The binder covers a surface of the Hfq-related domain-containing protein from Acidobacteriota where a helix lies beside a set of strands. Aromatic side chains on the strands offer places to pack, with charged and polar groups around them. The binder, an 88-residue minibinder, meets this surface with its helices and loops.

Target sequence: MAGKISQAKAPDHTFQEVRYLQRLIDDQVPVRVRLSDDQEVEGMIEFYDARFIRLTRKGSPNLFLFKQDIKYLYEMP

Starting binder sequence: SAVIARLRAAFEENTSDLDPLFREKIFNYGAAFYEYVESEGFEFDSEEDVYESLLEFREEAIEYGYFSKRTLRRIARIIFAFLEELRQ

Computed backbone of the complex, before any changes:
């Protein structure tokens, strides 16, 4: 398929991942993450690699989130 | 190798509080760093020296992921203790 998925759009997160995620990790910035099933989770990013982001949370289990399942994330005030 | 198996044991003993997937990521990173240290012939005088080397390594070993400074300090402690044990 020439669509190398011609309908696909760049996810909101791919452009910013390398530099932005590193800053979020280094500065321990609290974030909120909207997942593909519309659930939201909150925490701090401790690690990322090519497929995952690890989110640490107080009072709840830490999560490994597949990047593919993240609609967007943002910094909490 | 026998040394890498001992390194794995050191990481397993010191990360038992973590979930299996994160333990795997941490060990893969530690093993890659250990091989880098061996290939360069680095020696470290302190845990802090290992941590500083890990910070530099983090910028070069992108395929292994990017860890927080807190996690790197934990890795540094494990690596330094392991290297000290090998010297005995």
């Amino acid at each position: 398929m020439a669509g190398k998925i011609s309908q696909a759009k760049a996810p909101d997160h791919t452009f910013q991942e390398v530099r932005y995620l590193q800053r979020l990790i280094d500065d321990q910035v609290p974030v909120r993450v909207r997942l593909s099933d519309d659930q939201e989770v909150e925490g701090m990013i401790e690690f990322y690699d090519a497929r995952f982001i690890r989110l640490t949370r107080k009072g709840s289990p830490n999560l490994f989130l597949f990047k593919q399942d993240i609609k967007y994330l943002y910094e909490m005030p | 190798s026998a040394v890498i198996a001992r390194l794995r044991a050191a990481f397993e003993e010191n990360t038992s509080d973590l979930d299996p997937l994160f333990r795997e990521k941490i060990f893969n990173y530690g093993a890659a760093f250990y091989e880098y240290v061996e290939s360069e012939g680095f020696e470290f005088d302190s845990e802090e020296d290992v941590y500083e080397s890990l910070l530099e390594f983090r910028e070069e070993a992108i395929e292994y992921g990017y860890f927080s400074k807190r996690t790197l300090r934990r890795i540094a402690r494990i690596i330094f203790a392991f290297l000290e044990e090998l010297r005995q």

All structures here are computed, and every change in binding is a prediction rather than a measurement. Each variant is built from, and compared with, the best design so far, called the parent. Substitutions are always in the binder.

Tyr66→Asn changes a loop residue that rests against target Gln22, Ile25, Asp26 and Tyr48, hydrogen-bonds to Asp26 and pairs its backbone with that of Tyr48. The variant is predicted to associate less readily than the parent. Asparagine keeps the backbone pairing and adds a hydrogen bond to Tyr48, but loses Ile25 and Asp26. It is probably too short to span the site.

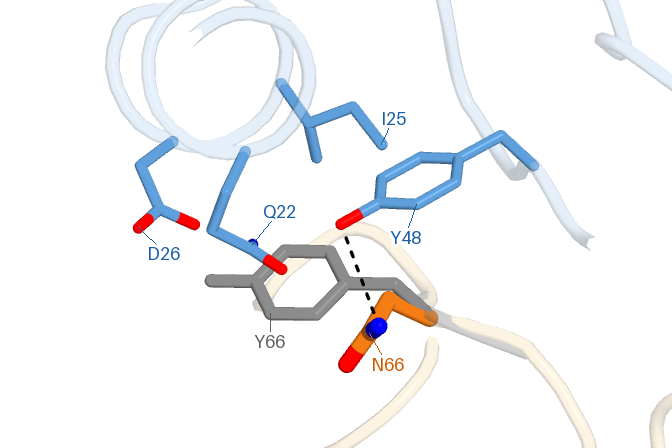
Tyr66→Asn beside target Gln22, Ile25, Asp26 and Tyr48, with the old side chain gray, the new one orange and target residues blue. These views use one predicted model apiece and draw its polar contacts as dashes; the discussion ignores those that don't recur across predictions.

Arg70→Tyr alters a residue in helix 4 that only grazes target Glu46. Predicted binding is essentially unchanged, and the parent stays. Tyrosine is just as marginal a neighbor to Glu46, which suggests that this position contributes little.

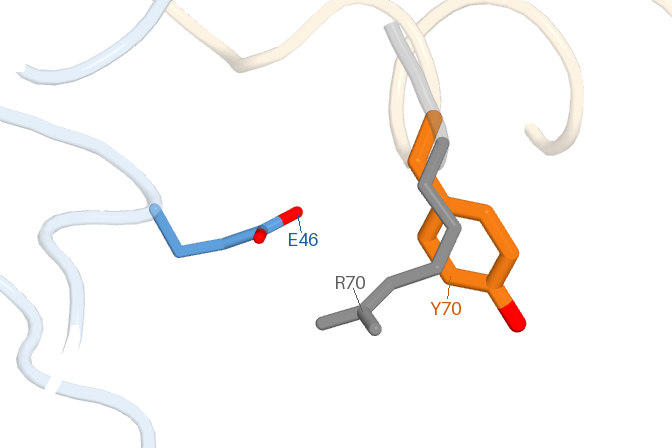
Arg70→Tyr near target Glu46.

Arg58→Phe replaces the helix 3 residue that forms a salt bridge with target Asp26. For this binder, association is strongly disfavored in the prediction, and no reliable complex emerges. New contacts cannot be read, but a bulky, uncharged ring has no way to stand in for the ion pair.

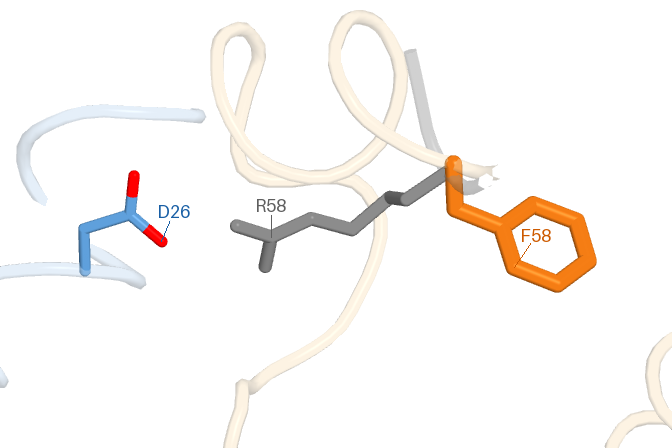
Arg58→Phe near target Asp26, overlaid on the parent's pose.

Phe22→Tyr adds a hydroxyl to a helix 2 ring lying against target Glu46, Phe47, Arg54 and Phe64. The variant is predicted to associate more readily and becomes the parent. Tyrosine keeps Phe47, Arg54 and Phe64 but leaves Glu46. No new hydrogen bond appears, so the contacts do not explain the gain.

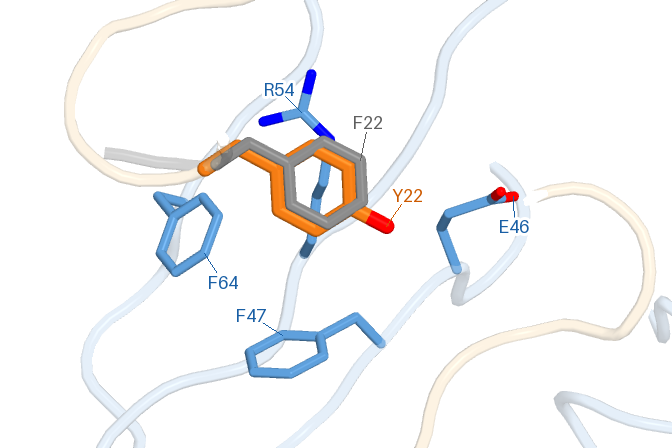
Phe22→Tyr among target Glu46, Phe47, Arg54 and Phe64.

Tyr64→Lys, Tyr66→Gln and Phe67→Asp change one binder loop together. Tyr64 brushes target Phe47, Phe67 packs against it, and Tyr66 spans target Tyr48 and the neighboring helix. Predicted binding is greatly weakened, with no dependable docked structure. Trading these aromatic rings for polar groups probably strips away much of the loop's packing, though no single change can be blamed.

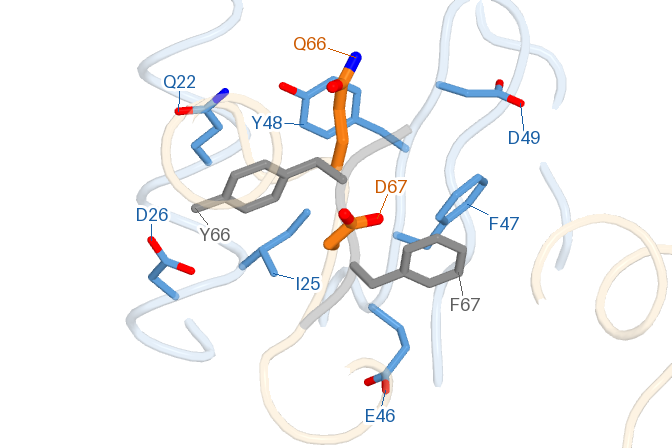
Tyr66→Gln and Phe67→Asp near target Gln22, Ile25, Asp26 and Glu46 to Asp49, overlaid on the parent's pose.

Glu59→Asp, Tyr66→Val and Thr71→Glu come as a set. Glu59 has no lasting contact, Tyr66 reaches across to the target helix, and Thr71 in helix 4 hydrogen-bonds to target Glu46. Modelled association is disfavored relative to the parent. Asp59 remains out of contact, Val66 retains only target Tyr48, and Glu71 puts a negative charge beside Glu46. Lost packing and repulsion could both contribute.

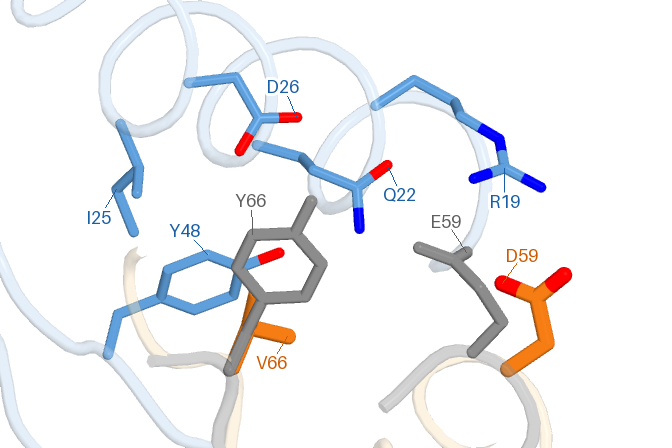
Tyr66→Val and Glu59→Asp with target Arg19, Gln22, Ile25, Asp26 and Tyr48.

Tyr22→Phe, Lys25→Arg and Phe67→Gln change residues that all lean on target Phe47. Tyr22 also meets target Arg54 and Phe64, while Lys25 touches target Phe52 and forms a salt bridge with Asp49. The variant is expected to associate far less readily than the parent. Arg25 keeps the bridge but comes close to the like charge of target Arg51, and Gln67 offers Phe47 an amide in place of a ring. Binder Leu21 also loses target Phe52, and binder Ser68 loses a hydrogen bond to Glu46. Position 22 reverts to a less favored residue too, so the cost may be shared.

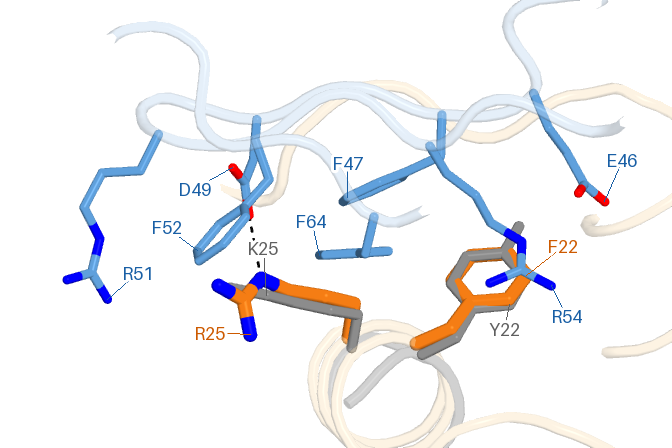
Lys25→Arg and Tyr22→Phe among target Glu46, Phe47, Asp49, Arg51, Phe52, Arg54 and Phe64.

Tyr22→Met, Glu63→Asp and Gly65→Met combine helix and loop changes. Tyr22 sits against target Phe47, Arg54 and Phe64, Glu63 makes no regular contact, and Gly65 skims target Phe47, Tyr48 and Asp49. Predicted binding improves, and all three substitutions pass into the new parent. Met22 keeps Arg54 and Phe64, while Met65 takes up packing against Phe47. Asp63 lightly touches target Asp49 and Ala50, and binder Tyr64 settles against Ala50. The flexible, nonpolar methionines may cover the aromatic surface well, but their separate effects are unknown.

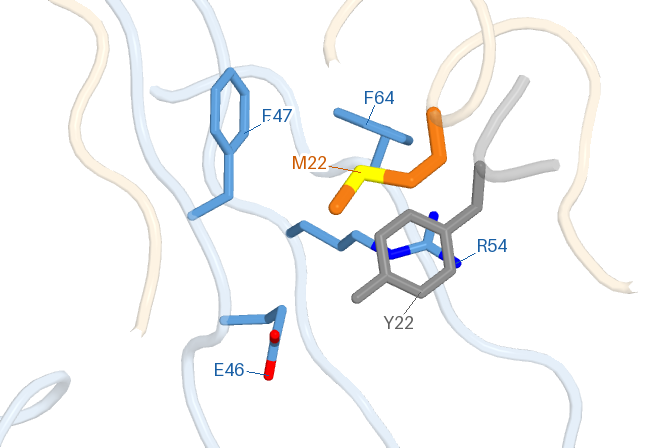
Tyr22→Met among target Glu46, Phe47, Arg54 and Phe64.

Leu21→Met, Arg58→Gln and Tyr64→Asp affect, respectively, packing against target Phe52 and Phe64, the salt bridge to target Asp26, and contact with target Ala50. For this combination, computed association is less favorable than the parent's. Met21 retains only Phe64, and Gln58 loses hold of the target. Asp64 stays against Ala50 and gains a backbone hydrogen bond to it, apparently too little to offset the losses.

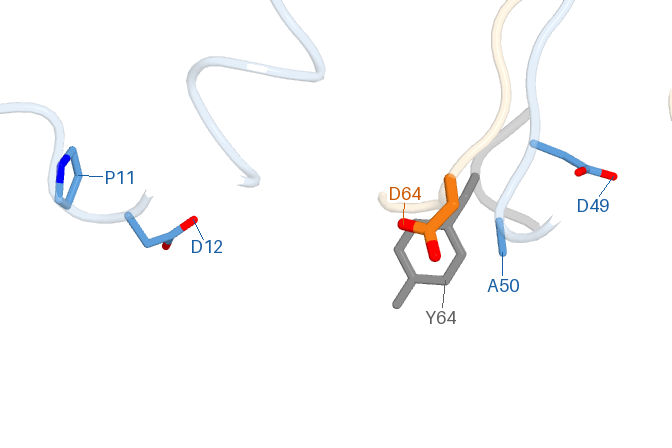
Tyr64→Asp near target Pro11, Asp12, Asp49 and Ala50.

Tyr66→Phe removes just the hydroxyl from the residue that hydrogen-bonds to target Asp26. The variant is predicted to bind less readily than the parent. The ring still meets target Gln22, Ile25, Asp26 and Tyr48, and the backbone pairing survives, but the bond to Asp26 is gone. Although nearby loop contacts also shift, the simplest inference is that the hydroxyl matters in its own right.

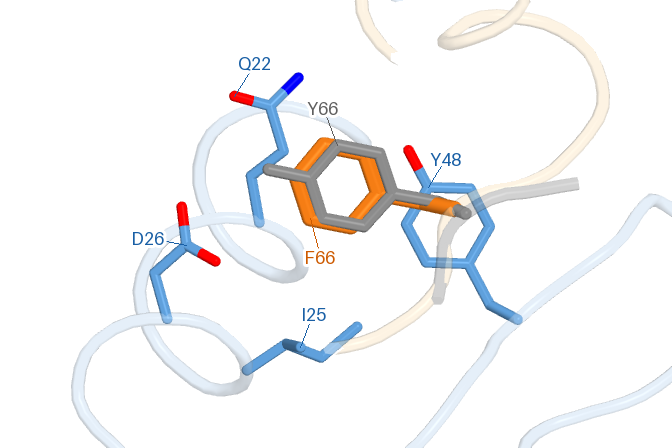
Tyr66→Phe beside target Gln22, Ile25, Asp26 and Tyr48.

Tyr66→His puts a smaller, more polar ring in the same site between target Tyr48 and the helix. Predicted binding falls sharply, and the binder cannot be placed with confidence. Histidine may match neither the reach nor the packing of tyrosine, though why it fares worse than asparagine is unclear.

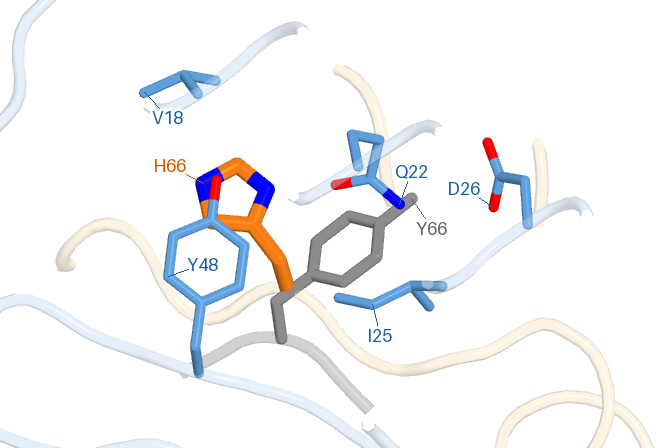
Tyr66→His near target Val18, Gln22, Ile25, Asp26 and Tyr48.

Met22→Val shortens the side chain lying against target Arg54 and Phe64. With valine, modelled association is heavily disfavored. It keeps both neighbors and adds target Phe47, so the contacts alone do not account for this. A short side chain branched next to the backbone may fill the space poorly, and it suits a helix less well than methionine.

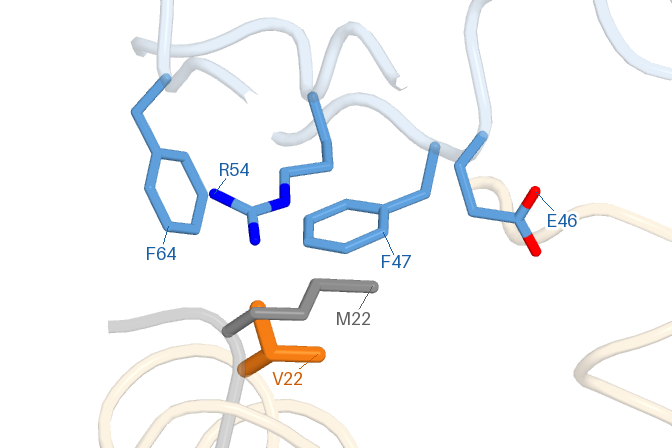
Met22→Val among target Glu46, Phe47, Arg54 and Phe64.

Asp19→Pro, Tyr64→His and Lys69→Glu are made together. Asp19, in a loop, forms a salt bridge with target Arg54, Tyr64 rests on target Ala50, and Lys69 in helix 4 just reaches target Asp26. The variant is predicted to associate much less readily. Proline touches Arg54 without pairing its charge, His64 makes only glancing contacts, and Glu69 has no stable partner. The lost salt bridge and the charge reversal near Asp26 are both plausible causes.

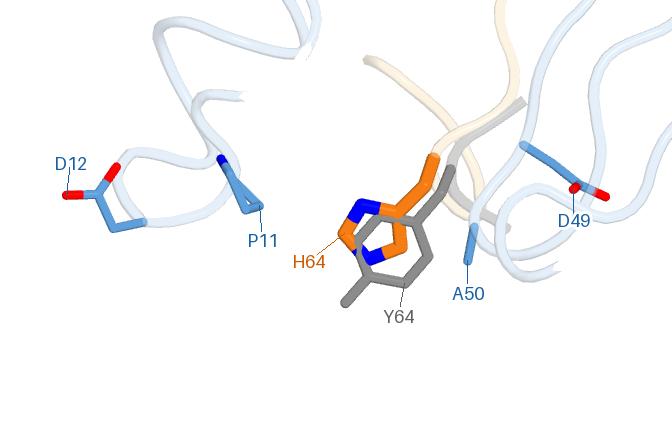
Tyr64→His near target Pro11, Asp12, Asp49 and Ala50.

Tyr66→Ile places a branched hydrocarbon where the ring lies against target Gln22, Ile25, Asp26 and Tyr48. Computed binding is much weaker than the parent's. Isoleucine picks up target Val18 and keeps the other neighbors except Asp26, with which it cannot hydrogen-bond. Nonpolar bulk alone seems insufficient here.

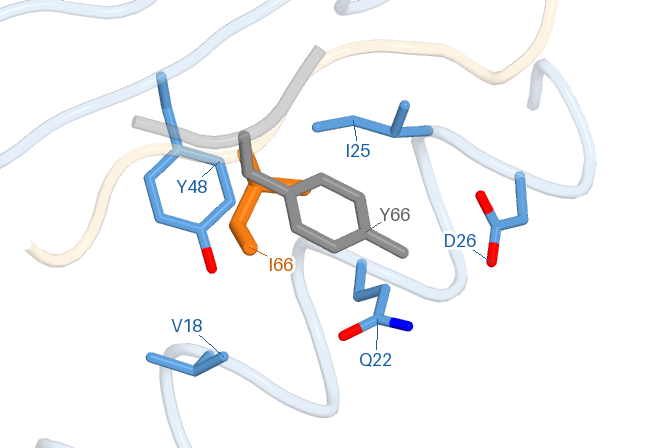
Tyr66→Ile beside target Val18, Gln22, Ile25, Asp26 and Tyr48.

Lys25→Val, Tyr66→Ser and Phe67→Val all shrink interface side chains. Lys25 bridges to target Asp49 and lies along target Phe47 and Phe64, Tyr66 bonds to target Asp26, and Phe67 covers Phe47. The prediction strongly disfavors association. Both valines still touch Phe47 and Ser66 hydrogen-bonds to target Gln22, but the links from these positions to Asp49, Ile25 and Asp26 vanish, as does some packing by binder Met22, Tyr64 and Met65. New contacts elsewhere, including a salt bridge from binder Glu59 to target Arg19, apparently cannot compensate.

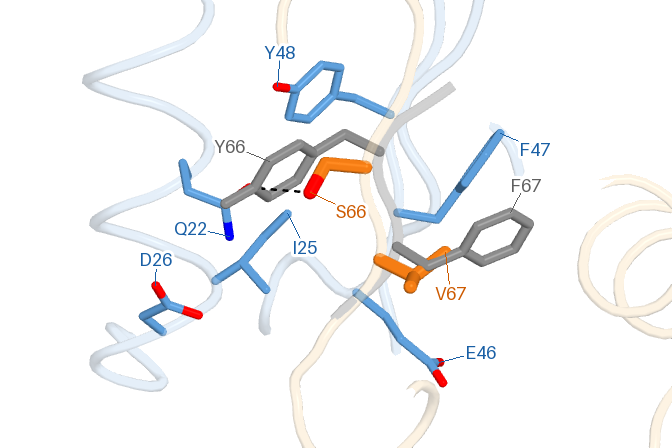
Tyr66→Ser and Phe67→Val with target Gln22, Ile25, Asp26, Glu46, Phe47 and Tyr48.

Lys69→His changes a residue at the fringe of target Asp26. The variant is expected to associate less readily than the parent. Histidine makes closer contact with Asp26 but is mostly neutral, so a positive charge near this carboxylate may be worth more than added packing.

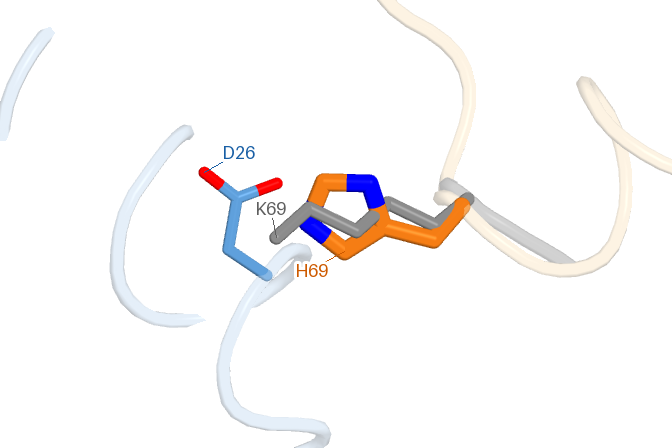
Lys69→His near target Asp26.

Arg58→Thr puts a short, neutral residue in place of the salt-bridge partner of target Asp26. Predicted binding is weakened relative to the parent. Threonine makes no sustained contact, and the loop's contacts rearrange, with binder Ser68 losing its side-chain hold on target Glu46. Arginine's length and charge probably help to seat this part of the binder.

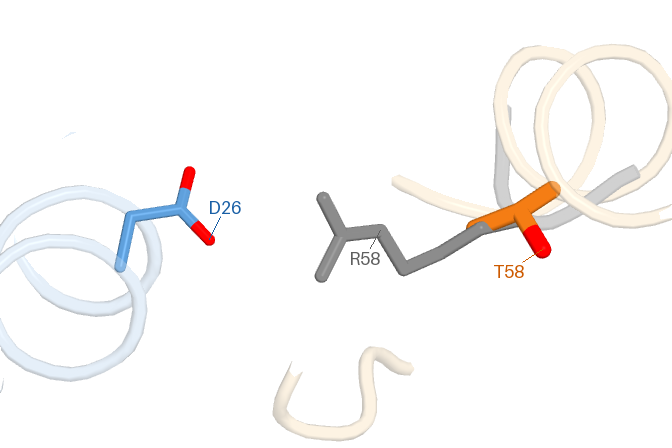
Arg58→Thr near target Asp26.

Met22→His, Arg58→Met and Phe67→Ile alter the contacts with target Arg54 and Phe64, with Asp26, and with Phe47, respectively. For this binder, predicted association is far less favorable, and no trustworthy binding arrangement results. Methionine cannot form the salt bridge, and the other changes may disturb packing, but the effects cannot be separated.

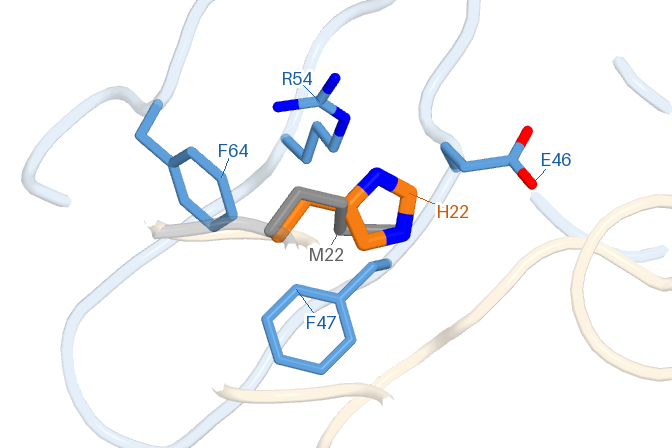
Met22→His among target Glu46, Phe47, Arg54 and Phe64, overlaid on the parent's pose.

Met65→Leu, Tyr66→Lys and Lys69→Arg change residues that respectively lie against target Phe47, span target Tyr48 and the helix, and graze target Asp26. The variant is predicted to associate far less readily, without a credible position on the target. Losing the tyrosine is a likely contributor, given its single substitutions, although the other changes are not tested alone.

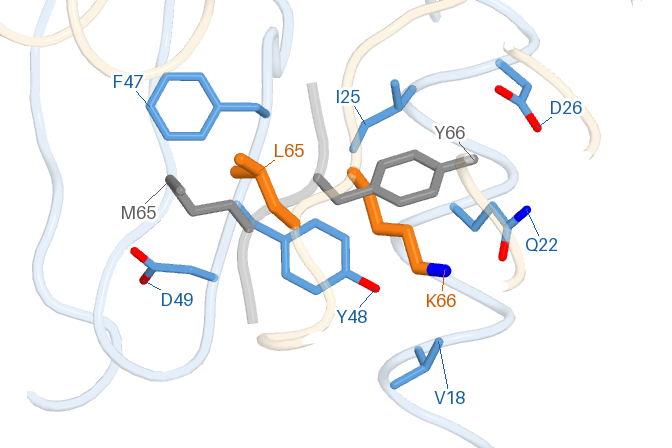
Tyr66→Lys and Met65→Leu near target Val18, Gln22, Ile25, Asp26, Phe47, Tyr48 and Asp49.

The best design overall carries Met22, reached by way of tyrosine, together with Asp63 and Met65. It is predicted to bind far better than the starting design, through a confidently modelled interface.

Final binder sequence: SAVIARLRAAFEENTSDLDPLMREKIFNYGAAFYEYVESEGFEFDSEEDVYESLLEFREEAIDYMYFSKRTLRRIARIIFAFLEELRQ

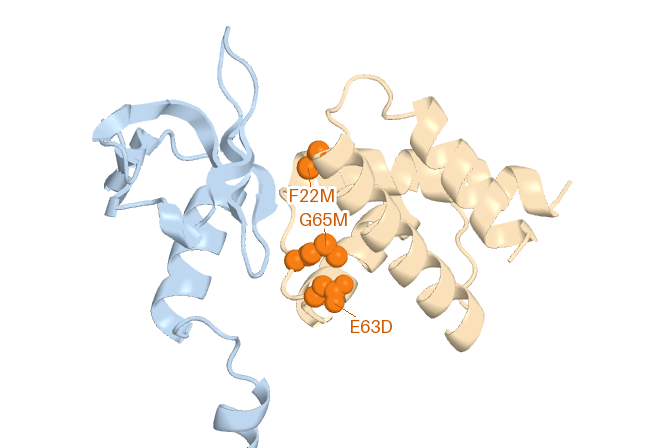
The whole final complex, with the target pale blue, the binder pale orange and side chains that differ from the start as orange spheres.

The predictions favor tyrosine at binder position 66, with its ring against target Gln22, Ile25 and Tyr48, its hydroxyl bonded to Asp26 and its backbone paired with Tyr48. They also favor positive charge near Asp26, from binder Arg58 and Lys69. Over target Phe47, Phe52 and Phe64, the preferred design places sizeable nonpolar side chains: Leu21, Met22, Met65 and Phe67, with tyrosine preferred to phenylalanine as an alternative at 22. Around these, binder Asp19 pairs with target Arg54, Lys25 pairs with target Asp49, and Ser68 and Thr71 hydrogen-bond to target Glu46, though none of these polar contacts is tested alone. Position 70 appears more tolerant.

The predictions argue against replacing Tyr66, neutralizing position 58 or 69, and putting valine at 22. Less certainly, because the evidence comes from combined substitutions, they also disfavor shrinking Phe67 or making it polar, and bringing like charges close to target Glu46 or Arg51.